Scientist: The target is a Mycoplasma NIF system FeS cluster assembly NifU N-terminal domain-containing protein, possibly just one domain of it, and the starting design is a 71-residue minibinder.

Target sequence: MPRREIFRLFRSNKYLGKGGESSNGVDLIESNGCNDWCNISFSNTGKIENLKFDHRGCLISRASINALLEAISNKTISEAKAILLNYKSMIMGDSYEFLSEELLLFKKIAKYSSRRSCLLVGCNFLIKRLDES

Starting design: SKKKKKKKLRKLKKKLSRAYAKRARDYRRRIAAAENSGASSSEVQALKAQFQQYRMRYHDMAHLIEMELLD

The predicted pose of the binder on its target:
Amino acid sequence: MPRREIFRLFRSNKYLGKGGESSNGVDLIESNGCNDWCNISFSNTGKIENLKFDHRGCLISRASINALLEAISNKTISEAKAILLNYKSMIMGDSYEFLSEELLLFKKIAKYSSRRSCLLVGCNFLIKRLDES
Amino acid sequence: SKKKKKKKLRKLKKKLSRAYAKRARDYRRRIAAAENSGASSSEVQALKAQFQQYRMRYHDMAHLIEMELLD
């Protein structure tokens, strides 16, 4: 069951954007891991809108990005930060509050500590970007 | 049985990991050699792209095995 939903998220083109400048993406490249890379853009009109991403990486990191963008779409910056921090806490094995069913899919994968970077590439990008807002 | 299936999957993952390590070392050696011999930027980037594509396929396969092991 979780595998089928993760594949659906992986294959989703809902937020896929045109590749921007690849040098402008926030790197999360690790020599031992998937060497995932992403760039995520949005506008803020009081709510997060027009989410788009470009990504080169593994199926898990892409599925995670799609789930995160779905969760923060049409949220305020403050609401989105809360969601992202709770997701990051879940991945790190710390306590967390309510998360969407799509984000909860990734909890079991986080048991493989080597996969936490894949699970966090989009999350860390967004936290940094929202802190700069 | 599930135990027998999971044991086979862990063995497969180890085999894939060892094959990946060997090929990754080969790609890194070839890229370094091309850079040292003055190969064009496009030739070096083609090798890096091939390595990146292979790396992603390996990790996707590893993810599939890991998800099966979590069931």
């Amino acid at each position: 069951m979780p595998r089928r939903e993760i594949f659906r998220l992986f294959r989703s083109n809902k937020y896929l954007g045109k590749g921007g400048e690849s040098s402008n993406g926030v790197d999360l490249i690790e020599s031992n891991g998937c060497n995932d890379w992403c760039n995520i853009s949005f506008s803020n009109t009081g709510k997060i809108e027009n989410l788009k991403f470009d990504h080169r990486g593994c199926l898990i990191s892409r599925a995670s990005i799609n789930a995160l963008l779905e969760a923060i779409s049409n949220k305020t910056i403050s609401e989105a930060k809360a969601i992202l921090l709770n997701y990051k806490s879940m991945i790190m094995g710390d306590s967390y509050e309510f998360l969407s069913e799509e984000l909860l899919l990734f909890k079991k994968i986080a048991k493989y500590s080597s996969r936490r970077s894949c699970l966090l590439v989009g999350c860390n990008f967004l936290i940094k970007r929202l802190d700069e807002s | 049985s599930k135990k027998k299936k999971k044991k086979k999957l862990r063995k497969l993952k180890k085999k894939l990991s060892r094959a990946y390590a060997k090929r990754a070392r080969d790609y890194r050696r070839r890229i370094a050699a091309a850079e040292n011999s003055g190969a064009s930027s496009s030739e070096v980037q083609a090798l890096k792209a091939q390595f990146q594509q292979y790396r992603m396929r390996y990790h996707d396969m590893a993810h599939l095995i890991e998800m099966e092991l979590l069931d």

How does the binder sit?

Colleague: It lays its second helix across the target. Binder residues Gln52, Arg55, Met56 and His59 meet the target's loops around Cys34 and Gly57, while Asp60 and His63 lie against target Leu59. Further along, the binder's Leu64, Met67 and Leu70 cover largely hydrophobic surface, and its Glu66 and Glu68 form salt bridges with target Arg115 and Arg3. Every structure and outcome here is computed by a model, and none is a laboratory measurement.

Scientist: With that as the baseline, what does Lys13→Tyr + Arg55→Gln + Glu66→Asp do to the binder?

Colleague: It is predicted to weaken binding. In the baseline, Lys13 only grazes target Tyr112, Arg55 rests on target Cys34 and Asn35, and Glu66 pairs with target Arg115. The shorter aspartate might struggle to reach that arginine, but the variant has no reliable placement, and the mutations' effects cannot be separated.

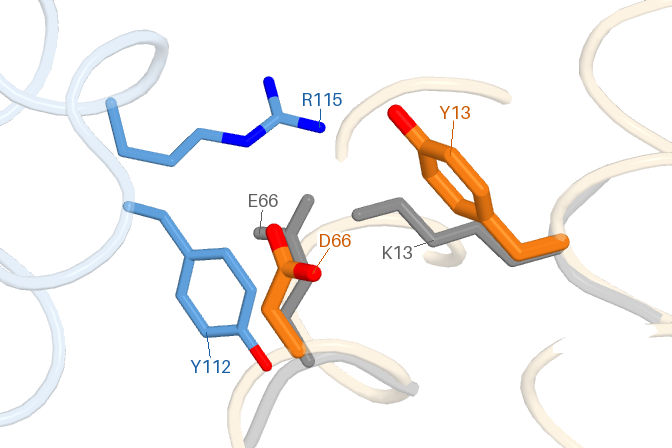
Glu66→Asp and Lys13→Tyr, laid onto the baseline pose near target Tyr112 and Arg115, with old side chains gray, new ones orange and target residues blue. Dashes in these pictures mark polar contacts in a single prediction; the text goes by what most predictions agree on, which may be fewer bonds.

Scientist: What about Arg28→Leu, in the first helix?

Colleague: Predicted binding weakens, and the binder's position becomes uncertain. Arg28 merely brushes target Ser31, so the contacts don't explain this.

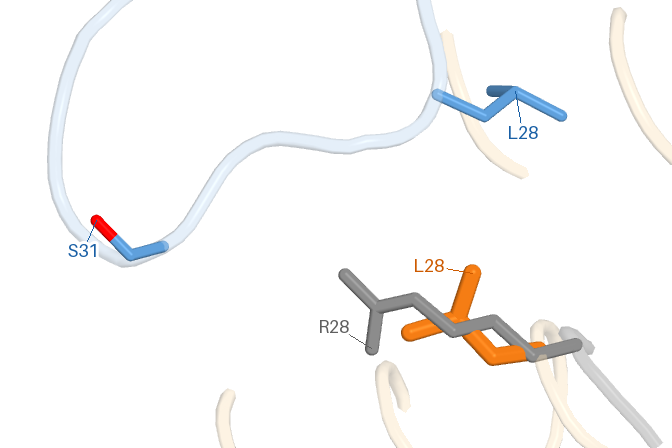
Arg28→Leu beside the target's Leu28 and Ser31.

Scientist: And His63→Arg?

Colleague: That is expected to weaken binding greatly. His63 nestles among target Cys58, Leu59, Ile60 and Arg115. A long, positive side chain probably suits neither the hydrophobic neighbors nor the nearby arginine, and the model finds no convincing arrangement.

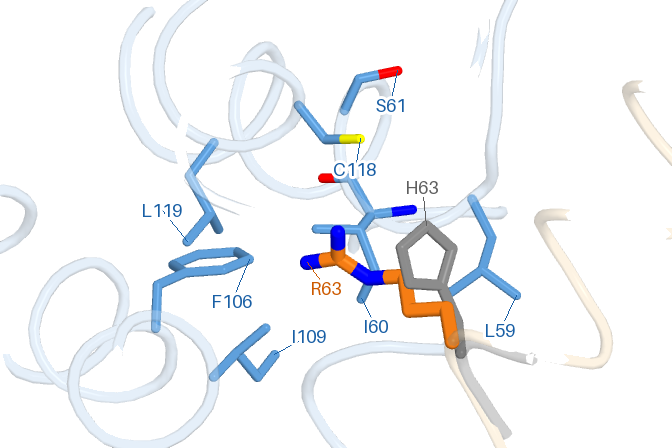
His63→Arg, laid onto the baseline pose among target residues including Leu59, Ile60, Ile109 and Cys118.

Scientist: How does Leu70→Phe fare?

Colleague: Modelled binding is much weaker. Leu70, near the binder's C-terminus, fits against target Lys108, Ile109 and Tyr112. Phenylalanine is also hydrophobic, so its larger, flat ring may be the problem, though the variant's placement is too uncertain to show a clash.

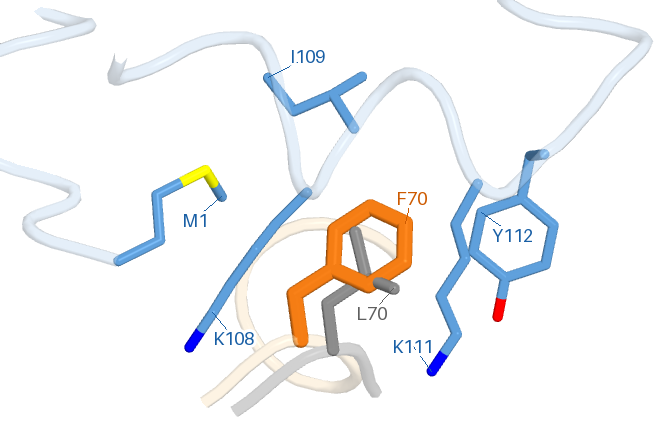
Leu70→Phe near target Lys108, Ile109 and Tyr112.

Scientist: Back in the first helix, what happens with Arg28→Lys?

Colleague: Predicted binding is essentially unchanged, and the baseline stands. The faint touch on target Ser31 gives way to no lasting contact. Since lysine is tolerated and leucine is not, a charged or polar side chain may matter here for reasons beyond direct contact.

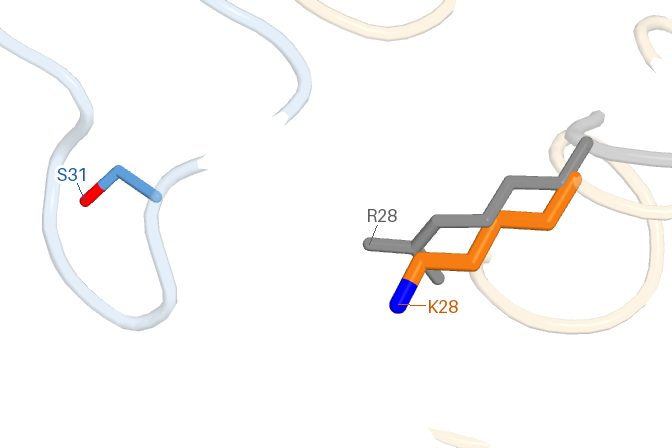
Arg28→Lys beside target Ser31.

Scientist: What does Leu64→Met do?

Colleague: It weakens binding in the prediction. Leu64 sits against target Phe7 and Leu59, whereas the methionine variant has no well-defined position. Branched leucine may fit that patch better than a more flexible, unbranched chain.

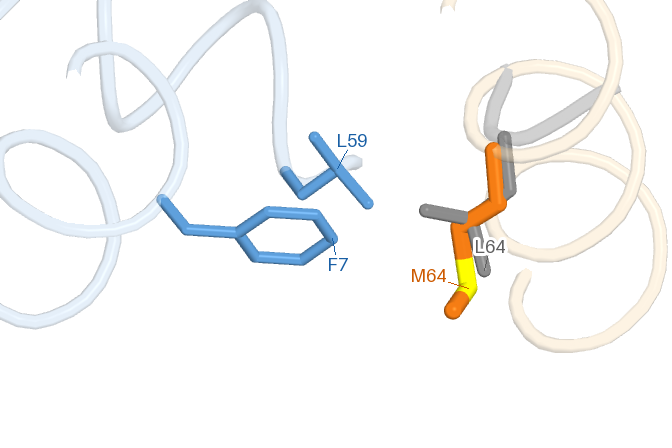
Leu64→Met next to target Phe7 and Leu59.

Scientist: And the combination His63→Met + Leu64→Met + Leu70→Ile?

Colleague: Binding is predicted to weaken. This reshapes the side chains facing target Ile60, Phe7 and Ile109, respectively, and leaves the docking unresolved. Leu64→Met is unfavorable by itself, so we learn little about the other mutations.

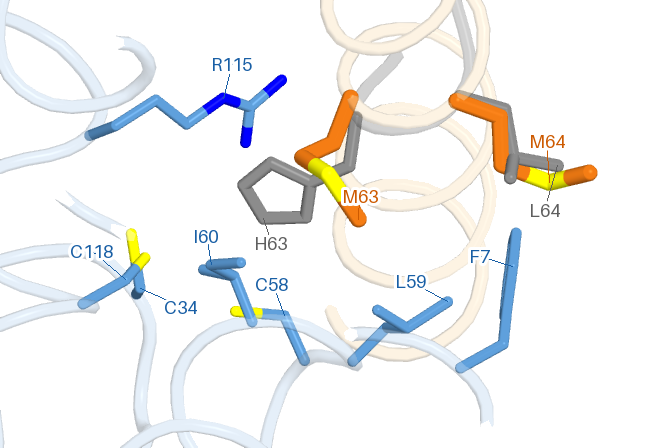
His63→Met and Leu64→Met near target Phe7, Cys58, Leu59, Ile60 and Arg115.

Scientist: What about Met56→Ser, earlier in the second helix?

Colleague: The model predicts a severe weakening of binding. Met56 lies over target Cys34 and Gly57. Glycine has no side chain, which leaves room for a partner to cover the backbone, and small, polar serine probably cannot fill that space. No dependable complex emerges.

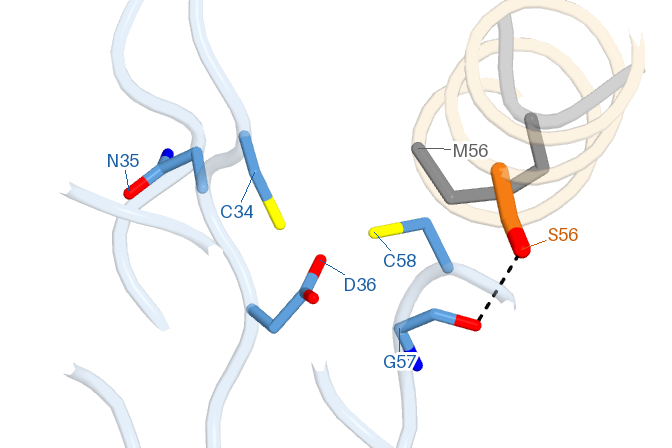
Met56→Ser by target Cys34, Asn35, Gly57 and Cys58.

Scientist: How about His59→Leu?

Colleague: Predicted binding becomes far weaker. The binder's His59 rests on target Gly33 and Cys34 and hydrogen-bonds to both the Gly33 backbone and target Arg115. Leucine's side chain cannot make those bonds, which may be why the binder no longer settles in a clear position.

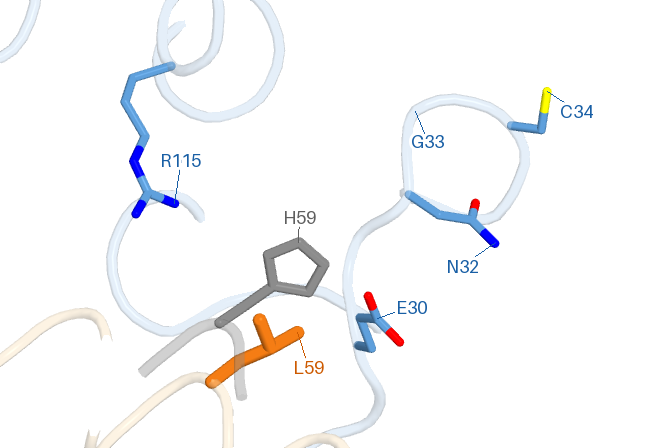
His59→Leu near target Asn32, Gly33, Cys34 and Arg115.

Scientist: What does Met56→Ile give?

Colleague: It is predicted to strengthen binding, and it becomes the baseline. Where methionine touches target Cys34 and Gly57, isoleucine touches target Arg56 and Gly57. At the C-terminus, binder Leu70 also reaches target Met1, and binder Asp71 gains a salt bridge with target Arg3. Taken with the serine result, this suggests the site needs hydrophobic bulk and prefers it compact and branched.

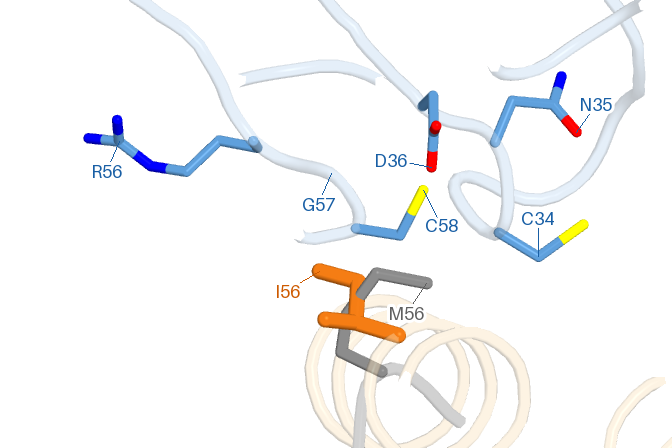
Met56→Ile among target Cys34, Arg56, Gly57 and Cys58.

Scientist: On that baseline, what about Gln52→Asn + Glu66→Met + Leu70→Pro?

Colleague: Together they are expected to weaken binding sharply, with no trustworthy placement. Gln52 now leans on target Arg56, and asparagine is shorter. Methionine cannot keep Glu66's salt bridge to target Arg115, and proline could disrupt the helix end where Leu70 meets target Ile109 and Tyr112. Any of these may contribute.

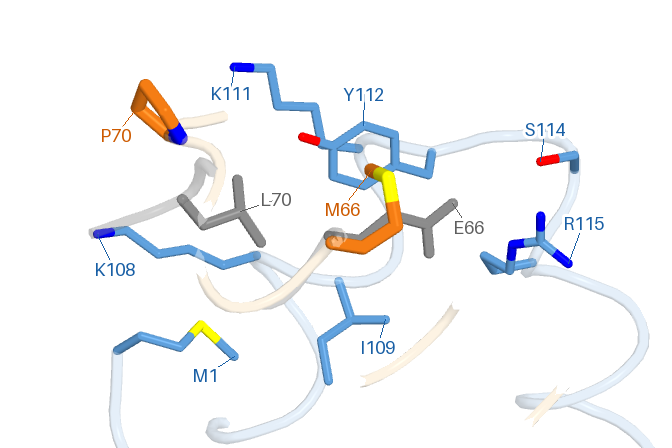
Leu70→Pro and Glu66→Met, laid onto the baseline pose near target Met1, Ile109, Tyr112 and Arg115.

Scientist: And Ile56→Ser + Asp60→Tyr + His63→Phe?

Colleague: Computed binding is again much weaker, and the binder's position is unclear. Serine removes the bulk over target Gly57, a loss already unfavorable when it replaces methionine. Larger rings also replace Asp60, which hydrogen-bonds to the target's Leu59 backbone, and His63, which lies against target Cys58 through Ile60. Crowding is plausible, but neither ring is tested alone.

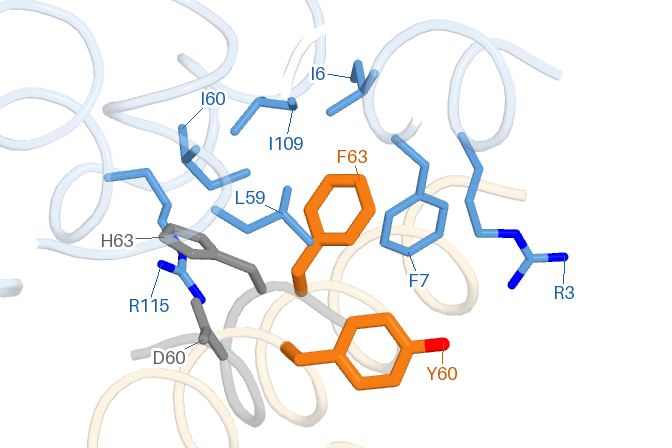
His63→Phe and Asp60→Tyr near target Phe7, Leu59, Ile60 and Arg115.

Scientist: What happens with Arg55→Gln + Asp60→Asn + Asp71→Gln?

Colleague: Predicted binding stays about level, so the baseline holds. Gln55 hydrogen-bonds to target Asn35 but gives up Arg55's bond to the target's Cys34 backbone and its salt bridge with target Asp36. Asn60 keeps the aspartate's contacts. Gln71 loses the bond to the target's Met1 backbone and the salt bridge with target Arg3, and binder His59 lets go of target Arg115.

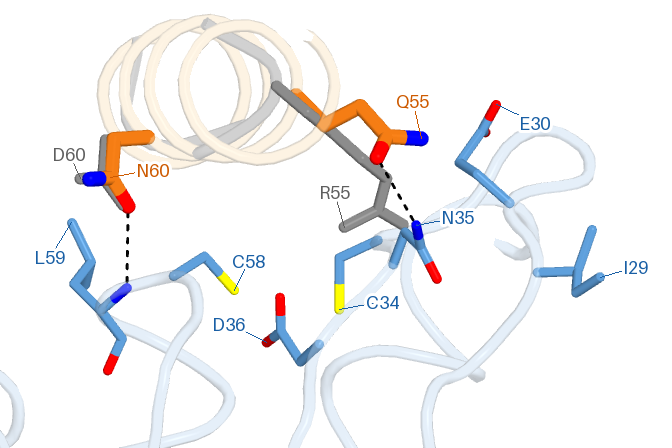
Arg55→Gln and Asp60→Asn near target Cys34, Asn35, Asp36, Cys58 and Leu59.

Scientist: And Asp60→Asn alone?

Colleague: That strengthens predicted binding, and it is carried forward. Both side chains touch target Cys58 and Leu59 and hydrogen-bond to the Leu59 backbone, so the contacts offer no explanation. Perhaps a neutral amide is easier to bury there than a charged carboxylate. The result also suggests that Arg55→Gln and Asp71→Gln, taken together, cancel this benefit in the previous design.

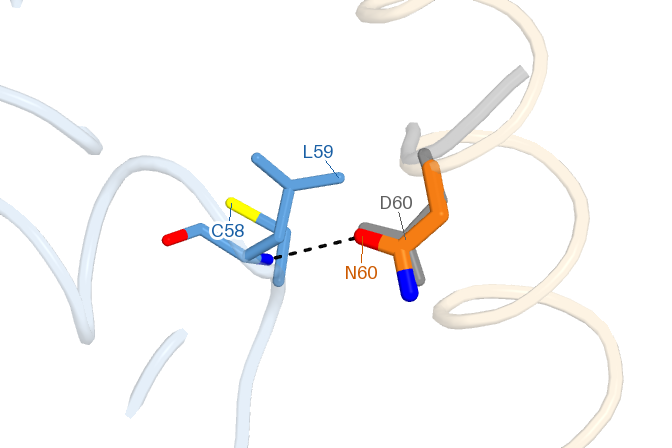
Asp60→Asn against target Cys58 and Leu59.

Scientist: What does the same acid-to-amide change do in Glu66→Gln?

Colleague: It is predicted to weaken binding drastically. Glutamine still touches target Tyr112 but loses the packing and salt bridge with target Arg115. The binder shifts: its Leu64 gains contact with target Leu59, but its His63 leaves that residue, and its His59 loses target Gly33 and Cys34. Since the two side chains are so similar in size, the negative charge probably helps hold the helix in place.

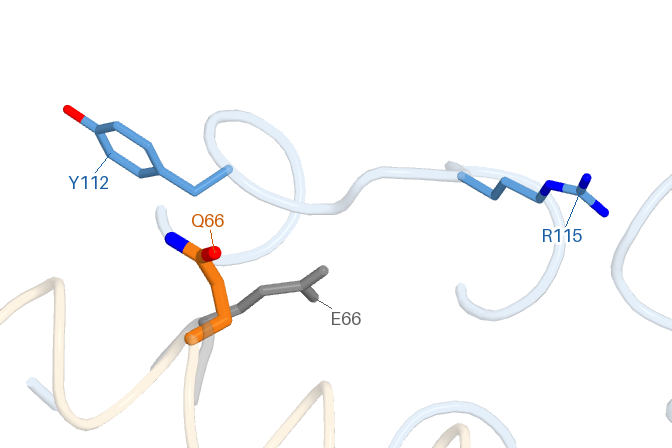
Glu66→Gln beside target Tyr112 and Arg115.

Scientist: What about Ala49→Glu + Gln52→Trp + Arg55→Asn?

Colleague: The model predicts stronger binding, making this the baseline. Ala49 has no consistent partner, whereas Glu49 touches target Val26 and forms a salt bridge with target Arg56. Gln52 only skims the target by now, while Trp52 spreads over target Val26, Ile29 and Arg56. Asn55 trades the arginine's contacts with the target's Leu28 backbone and Asn35 for hydrogen bonds to the backbone of target Gly33 and Cys34.

Binder Ile56 also picks up target Cys58, and Glu66 packs less against target Arg115 while keeping the salt bridge. The interface seems to gain by extending along the helix, but no single mutation can take the credit.

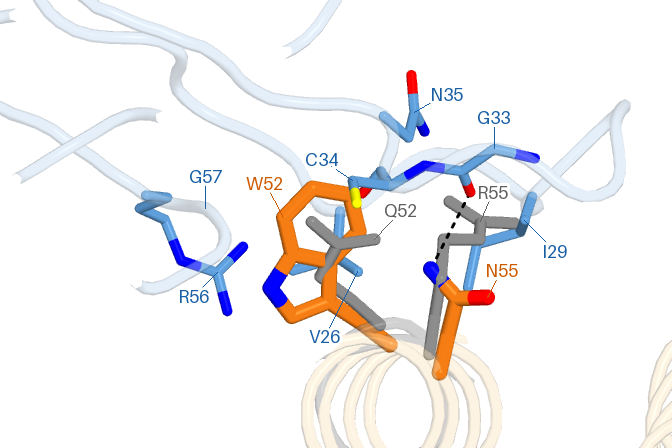
Gln52→Trp and Arg55→Asn among target Val26, Ile29, Gly33, Cys34 and Arg56.

Scientist: Which design is best overall?

Colleague: That last one, carrying Ala49→Glu + Gln52→Trp + Arg55→Asn + Met56→Ile + Asp60→Asn. It is predicted to bind far more strongly than the start, and the model is confident about its interface.

Final design: SKKKKKKKLRKLKKKLSRAYAKRARDYRRRIAAAENSGASSSEVQALKEQFWQYNIRYHNMAHLIEMELLD

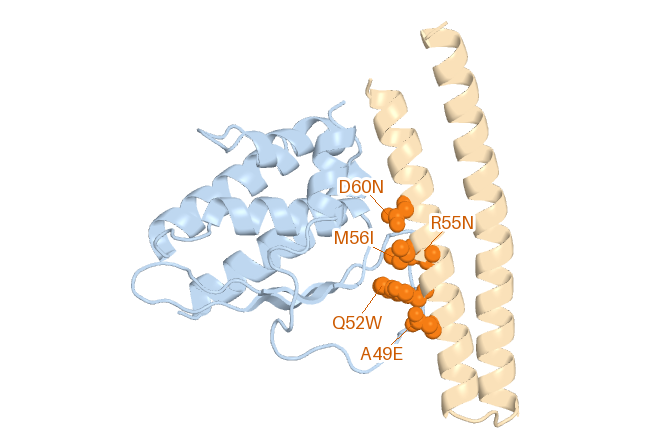
The whole final complex, with the target pale blue, the binder pale orange and side chains that differ from the start as orange spheres.

Scientist: So what does this target want from a binder?

Colleague: The predictions favor a helix with well-fitted hydrophobic side chains and precisely placed polar ones. On the binder, that means isoleucine at 56 over target Gly57 and Cys58, leucine at 64 against target Phe7, and leucine at 70 against target Ile109 and Tyr112. Binder Met67 also covers target Ile6 and Phe7, though it is never varied.

Among polar residues, they favor histidine at 59 to link the target's Gly33 backbone and Arg115, histidine at 63 beside target Leu59 and Ile60, neutral asparagine at 60, and glutamate at 66 facing target Arg115. The binder's Glu68 and Asp71 pair with target Arg3, though neither is tested alone. Its Glu49, Trp52 and Asn55 are favored as a group, engaging target Val26, Ile29, Arg56 and the backbone around Gly33.

The predictions argue against shrinking binder position 56 to serine, putting leucine at 59 or arginine at 63, and neutralizing 66. Even hydrophobic swaps, to methionine at 64 or phenylalanine at 70, are disfavored, as is leucine at the peripheral position 28. An acid pays off here when it has a positive partner, and a hydrophobic side chain appears to need the right shape for its site.